Mutating a minibinder against an archaeal Mrr domain protein

The target was the restriction endonuclease type IV Mrr domain-containing protein from a Thermoprotei archaeon.

Target sequence: MHETLSYIARELAKRGYKITEEASIRGIAGFSYKFDLIVEDPSTKKKVSLMYVEEVDARHVIPILAIRYGMDMKHVIICTSSDEHAARLLREAGITVLSFESISDSSKLLEFIEKIFKENKG

Starting binder sequence: NEEEEDEDEEVTDEDLEALVDEFEAATDPESWKKLLKKSSKKHERMMLKLDELVIKGKSKRLKKIIKKNQPAAYAVWLADQ

The two are predicted to dock like this:
Amino acid sequence: MHETLSYIARELAKRGYKITEEASIRGIAGFSYKFDLIVEDPSTKKKVSLMYVEEVDARHVIPILAIRYGMDMKHVIICTSSDEHAARLLREAGITVLSFESISDSSKLLEFIEKIFKENKG
Amino acid sequence: NEEEEDEDEEVTDEDLEALVDEFEAATDPESWKKLLKKSSKKHERMMLKLDELVIKGKSKRLKKIIKKNQPAAYAVWLADQ
């Protein structure tokens, strides 16, 4: 698991979130998906997946959509660089794309991730 | 006859439909990997257009293909990890 994700996992665990590393979750079609990290807010039972992709580009959109179509949860992509058009399309699909080169340290990534849990979604 | 053109061709609706046909026929991870990782500029433009069509809800066919072939699409994701 990427070192940045390990840091995020430790910090979120300290804050009371339930952490599952390298999780294997069965999707709608019975196929199992592997995620770097699953974070659950114990008060709301809301789950968020975190996945590391070094460089996000147009070729990643369809595979990520396949994951989204197979799993009914919030998905977060953490990357070092991203094509702006591909990232915009992913965000339109409800997928969060965070670049830690655009966010100068891991503590800012942690703030954005926690913001996802603090939003009230219907 | 012969194809010698090395230029940036416009992406046509026929080009996009042919690419969707290839995705529909591709039931295994290796075929999906090849389709997603072609390195031509025209192919990249075609992929961006397909991405836009499915995200904007303008291609129910492509959405169905993605849902049907989830294991193959996911295998491409695993190969990039």

All structures and binding changes here were computed predictions, with nothing measured at the bench.

We began with p.Gln70Met, in the binder's fourth helix. The glutamine hydrogen-bonded to target Tyr33 and rested against Ala66. Compared with the starting design, our first baseline, the variant was predicted to bind far more weakly. No reliable binding arrangement emerged, so we could not tell whether the missing polar group or methionine's shape mattered.

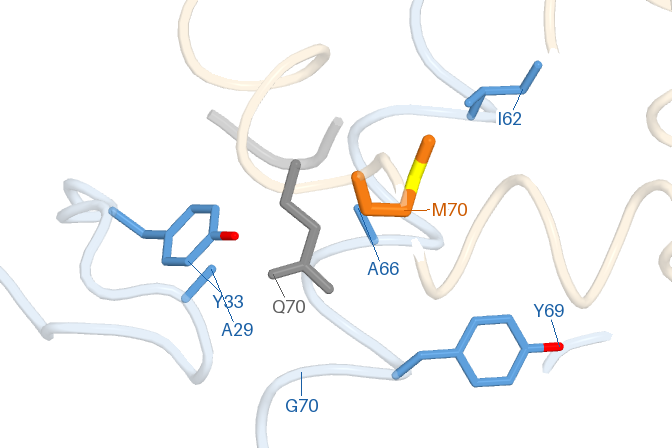
Binder p.Gln70Met near target Tyr33 and Ala66, with the old side chain gray, the new one orange and target residues blue. Dashes in these pictures mark polar contacts in a single prediction; the text goes by what most predictions agree on, which may be fewer bonds.

Trial two, p.Ile55Trp, moved to the third helix, where the isoleucine lay against target Val61, Leu65 and Leu89. This was computed to be highly unfavorable, and the binder's placement became uncertain. The large indole ring probably could not fit among those side chains.

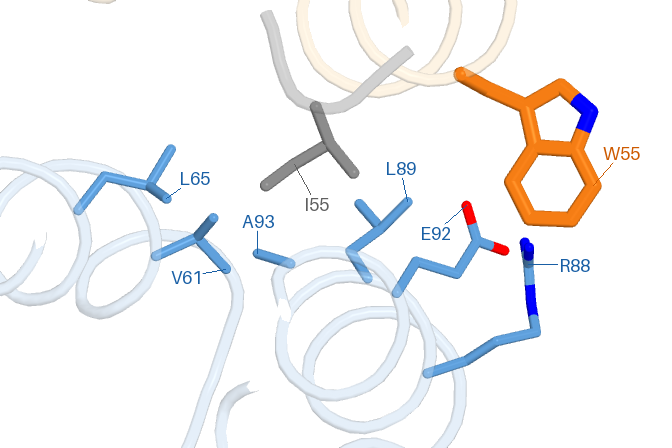
Binder p.Ile55Trp, overlaid on the baseline pose, near target Val61, Leu65 and Leu89.

Next, p.Gln70Phe again replaced the glutamine touching target Tyr33 and Ala66. The design was predicted to bind much worse and had no dependable pose. Like methionine, phenylalanine may have needed more room than this site offered.

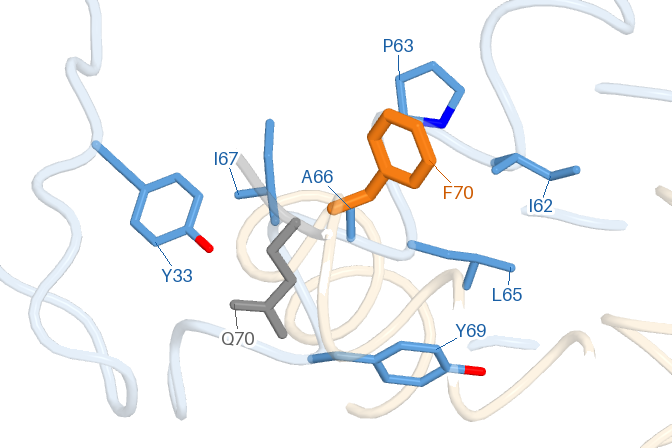
Binder p.Gln70Phe, overlaid on the baseline pose, near target Tyr33 and Ala66.

In the second helix, p.Leu36Trp changed a leucine that leaned on target Pro63. Predicted binding was far weaker, with no clear docking position. Crowding against the rigid proline was a plausible cause.

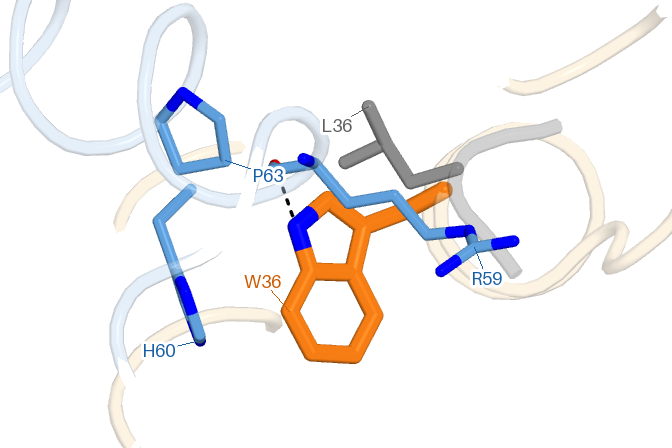
Binder p.Leu36Trp beside target Arg59, His60 and Pro63.

Trial five was p.Lys63Leu, at a fourth-helix lysine lying against target Tyr69. It was computed to be strongly unfavorable. The complex could not be modelled with confidence, leaving no contacts to explain why. We still had the starting design as our baseline.

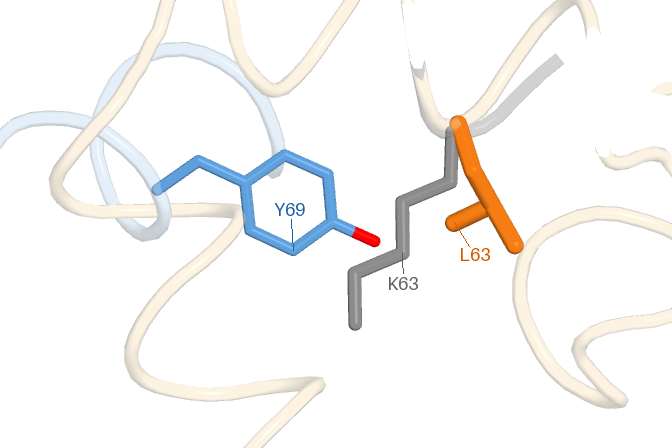
Binder p.Lys63Leu, overlaid on the baseline pose, beside target Tyr69.

Then came p.Asp51Ala, at a third-helix aspartate pressed against target Val61. This variant was predicted to bind better and became the baseline. Alanine kept the valine contact, while binder Phe23, Leu48 and Val54 reached target Ile62, Leu89 and Tyr69, respectively. Binder Val54 left target Leu65, and binder Lys56 lost both its salt bridge to Glu92 and its proximity to the like-charged Arg88. Burying a carboxylate against hydrocarbon is costly, so removing it probably let the surfaces settle together.

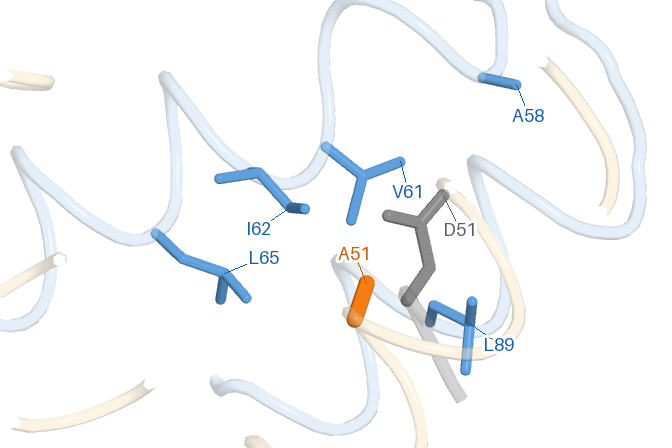
Binder p.Asp51Ala among target Val61, Ile62, Leu65 and Leu89.

Trial seven, p.Ala73Ile, concerned a fourth-helix alanine with no consistent target contact. The result was predicted to bind far more tightly, and we carried it forward. Isoleucine reached target Pro63 and Ala66, and binder Leu36 picked up Ile62. The branched side chain seemed to fill a nonpolar gap that alanine had left open.

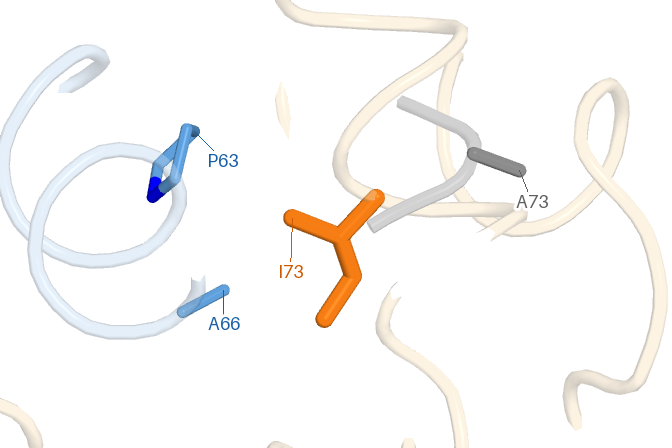
Binder p.Ala73Ile beside target Pro63 and Ala66, with the old binder overlaid on the new pose.

Next door, we tried p.Tyr74Phe. The tyrosine sat against target Phe31, Tyr33 and Ile67 and hydrogen-bonded to the backbone of Lys34. Predicted binding hardly changed, and tyrosine stayed. Phenylalanine touched the same residues without the hydrogen bond, suggesting that the ring mattered more than its hydroxyl.

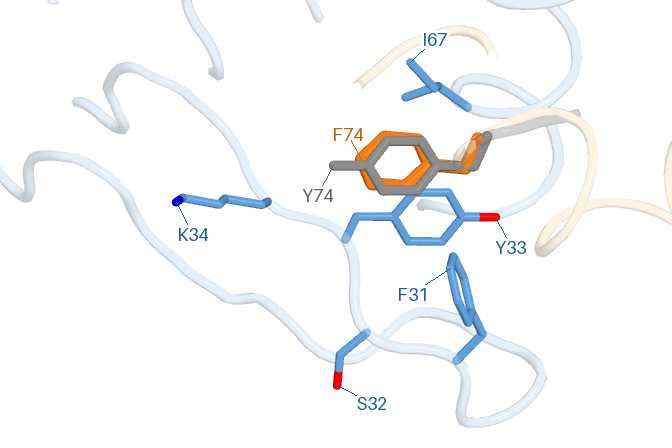
Binder p.Tyr74Phe among target Phe31, Tyr33, Lys34 and Ile67.

Trial nine combined p.Ala51Ile + p.Tyr74His. The alanine touched target Val61, and the tyrosine had its contacts with Phe31, Tyr33, Lys34 and Ile67. Together they were computed to be favorable, and both entered the baseline. Binder Ile51 spanned target Val61, Ile62 and Leu89, while histidine preserved tyrosine's contacts, including the backbone hydrogen bond. Binder Met47, Ile73 and Trp77 also gained contacts with target Ala58, Ile62 and Met51, respectively. Fuller nonpolar packing may have helped, but neither mutation could be credited alone.

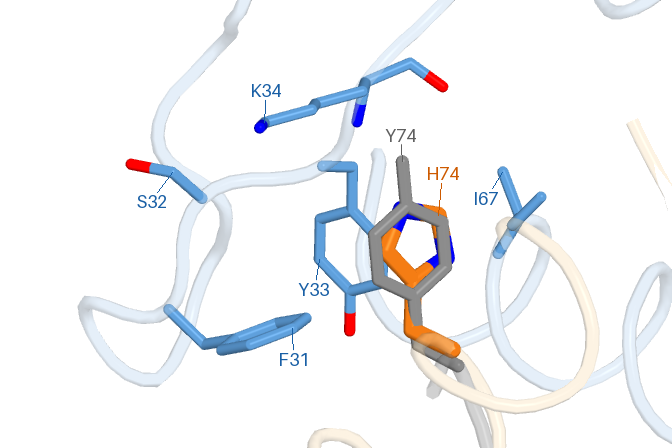
Binder p.Tyr74His among target Phe31, Tyr33, Lys34 and Ile67.

With p.Glu52Leu, we changed a third-helix glutamate that touched target Leu89 and sat near the like-charged Glu92. The variant was predicted to bind about as well, so the baseline stood. Leucine kept the Leu89 contact, while binder Leu48 lost target His85. Any charge repulsion here was apparently minor, or its relief was offset.

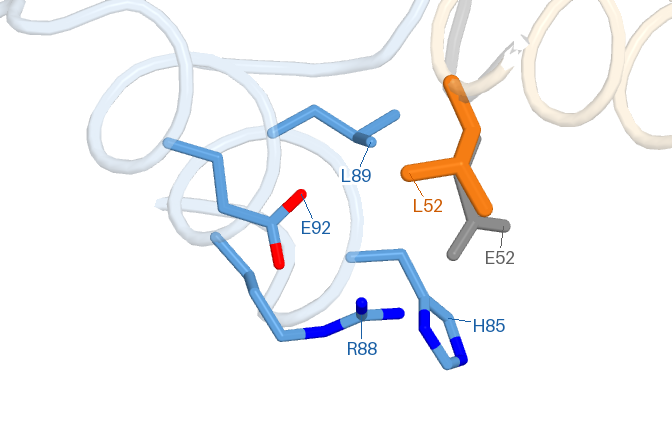
Binder p.Glu52Leu near target His85, Leu89 and Glu92.

Trial eleven was p.Gln70Ile. By now the glutamine both touched and hydrogen-bonded to target Tyr33 and Ala66, the latter through its backbone. The mutation was computed to be roughly neutral and was not kept. Isoleucine lay against target Phe31 and Tyr33, so the hydrogen bonds looked dispensable in this baseline. Its compact shape may have fitted better than methionine or phenylalanine, or the starting design may simply have been more fragile.

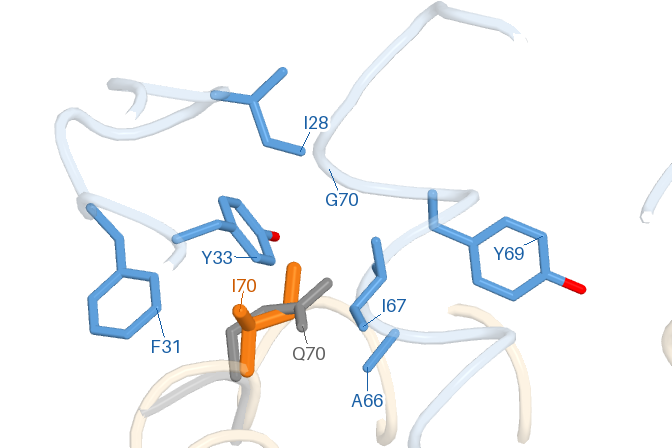
Binder p.Gln70Ile near target Phe31, Tyr33 and Ala66.

Near the end of the fourth helix, p.Leu78Phe replaced a leucine resting on target Lys34. This design was predicted to bind worse, and we set it aside. Phenylalanine still touched the lysine, and binder Glu52 moved away from target Glu92. Neither observation explained the decline.

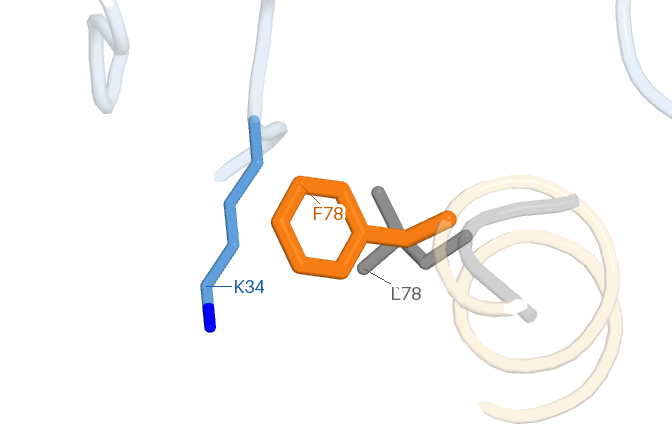
Binder p.Leu78Phe beside target Lys34.

Trial thirteen paired p.Ile51Gly + p.Glu52Arg. The isoleucine touched target Val61, Ile62 and Leu89, and the glutamate lay on Leu89 near Glu92. Predicted binding stayed about level, and we retained neither. Arginine kept Leu89 and formed a salt bridge with Glu92, whereas glycine only grazed the target. Binder Leu48 and Ile73 lost target Leu89 and Ile62, respectively. The salt bridge may have compensated for lost packing, or both effects may have been small.

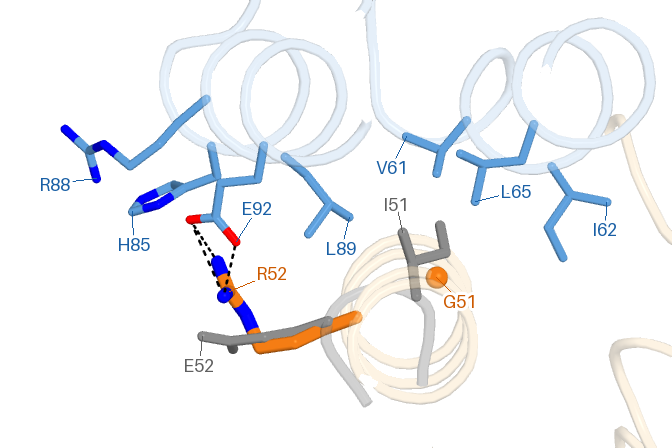
Binder p.Ile51Gly + p.Glu52Arg near target Val61, Ile62, Leu89 and Glu92.

We then tested p.Ile55Val, where the isoleucine now met target Leu65, Leu89, Glu92 and Ala93. It was computed to make little difference, leaving the baseline as it was. Valine lost only Leu89 from that group, and binder Glu44 drew away from target Ala58. The site seemed to tolerate a little less bulk, though it had not accommodated tryptophan in the starting design.

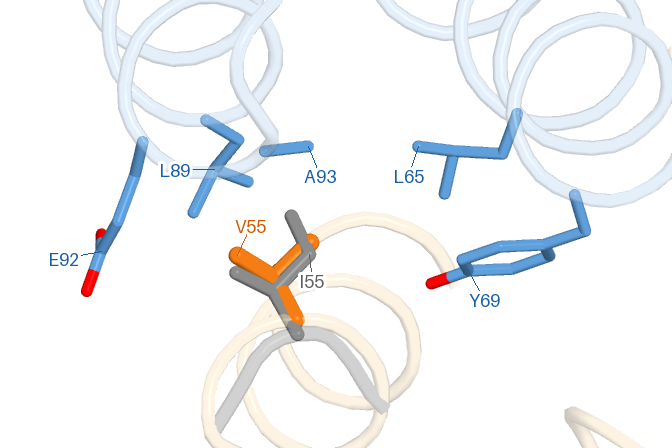
Binder p.Ile55Val among target Leu65, Leu89, Glu92 and Ala93.

Trial fifteen brought p.Phe23Leu + p.Leu48Thr. The first-helix phenylalanine touched target Ile62, and the third-helix leucine covered Ala58, His85, Ala86 and Leu89. The pair was predicted to bind much like the baseline and was not adopted. Binder Leu23 had no lasting contact, Thr48 merely brushed target Leu89, and Glu44 and Met47 both left target Ala58. Meanwhile, binder Gln70 reached target Phe31, and Asp80 hydrogen-bonded to His60. Those gains may have balanced the losses.

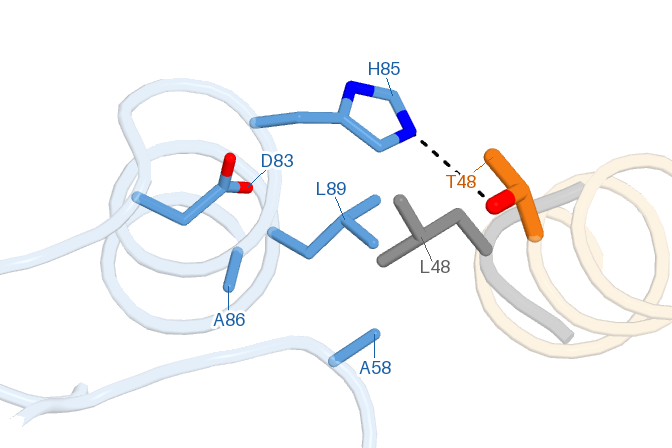
Binder p.Leu48Thr near target Ala58, His85, Ala86 and Leu89.

Back on the fourth helix, p.Lys67Phe altered a lysine that only skimmed target Tyr69. Computed binding was essentially unchanged, so we kept lysine. Phenylalanine made equally slight contact, probably sitting too far toward the edge to stack with the tyrosine.

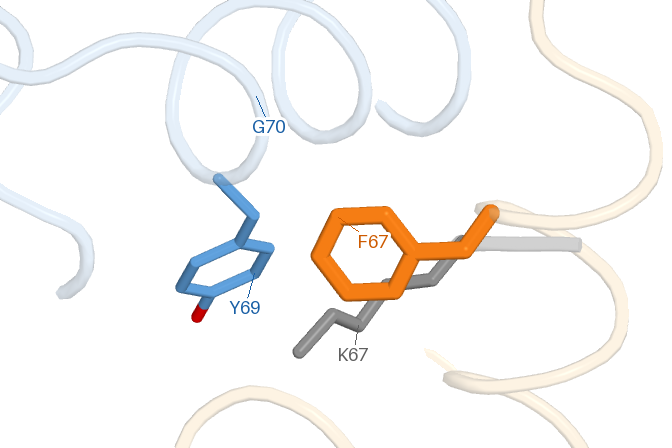
Binder p.Lys67Phe near target Tyr69 and Gly70.

Trial seventeen joined p.Glu44Ala + p.Ile55Leu in the third helix. The glutamate touched target Ala58, and the isoleucine met Leu65, Leu89, Glu92 and Ala93. This variant was predicted to bind about equally well and did not replace the baseline. Alanine scarcely reached Ala58, leucine held only Leu89 and Ala93, and binder Val54 lost target Tyr69. Position 55 again appeared to accept a modest aliphatic side chain.

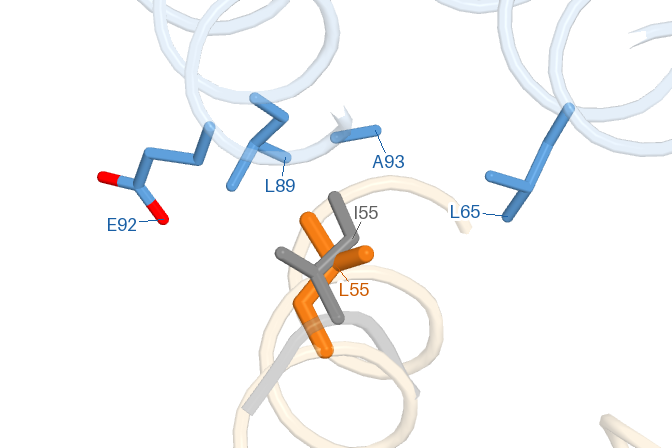
Binder p.Ile55Leu among target Leu65, Leu89, Glu92 and Ala93.

Trial eighteen was p.His74Tyr + p.Trp77Phe. The histidine touched target Phe31, Tyr33 and Ile67 and hydrogen-bonded to the Lys34 backbone. The tryptophan lay among target Met51, Val53, His60, Pro63, Ile64 and Ile67. The combination was predicted to bind more weakly, and the baseline held. Tyrosine reproduced histidine's contacts, but phenylalanine lost His60 and Ile64, and binder Leu78 left target Lys34. The smaller ring may have underfilled its pocket, although the return to tyrosine could also have contributed.

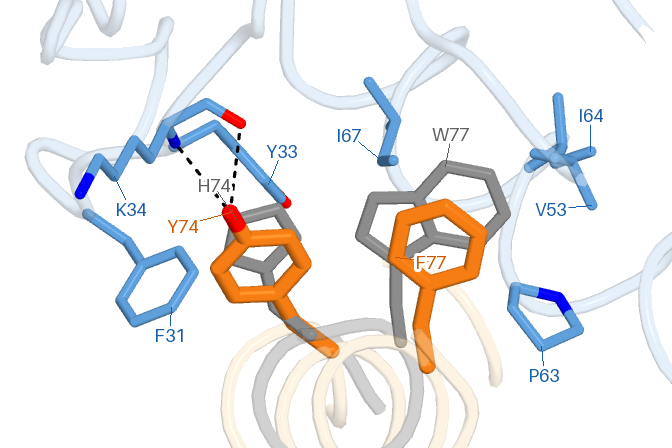
Binder p.His74Tyr + p.Trp77Phe near target Phe31, Tyr33, Pro63, Ile64 and Ile67.

The best design overall was therefore the one from trial nine, carrying p.Asp51Ile + p.Ala73Ile + p.Tyr74His relative to the start. It was predicted to bind far better than the starting design, with a confidently modelled interface.

Final binder sequence: NEEEEDEDEEVTDEDLEALVDEFEAATDPESWKKLLKKSSKKHERMMLKLIELVIKGKSKRLKKIIKKNQPAIHAVWLADQ

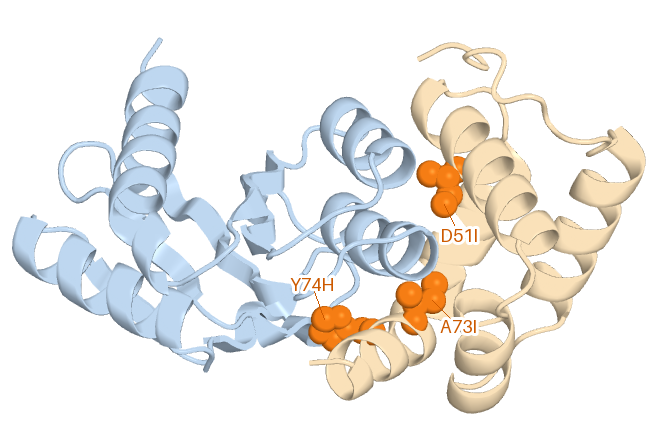
The final complex, with the target pale blue, the binder pale orange and side chains differing from the start shown as orange spheres.

So what did this target want? The predictions favored well-fitted nonpolar side chains from the binder's third and fourth helices, gathered around the target helix running from Ala58 to Gly70. The clearest single gain came from isoleucine at binder position 73, which ended up against target Ile62 and Pro63. Position 51 did better uncharged, with isoleucine in the best design, and position 55 suited isoleucine, valine or leucine. Position 74 accepted histidine, tyrosine or phenylalanine against target Phe31 and Tyr33. Tryptophan at 77 looked worth keeping for its broad pocket, although it was never changed alone. Position 70 accepted glutamine or isoleucine, while changes at 23, 44, 48, 52 and 67, some tested only in pairs, made little net difference.

The predictions argued against aspartate at binder position 51 and phenylalanine at 78. At least in the starting design, they also disfavored tryptophan at 36 or 55, methionine or phenylalanine at 70, and leucine at 63. Above all, they favored taking charge off the target's nonpolar face and adding bulk where there was a gap to fill.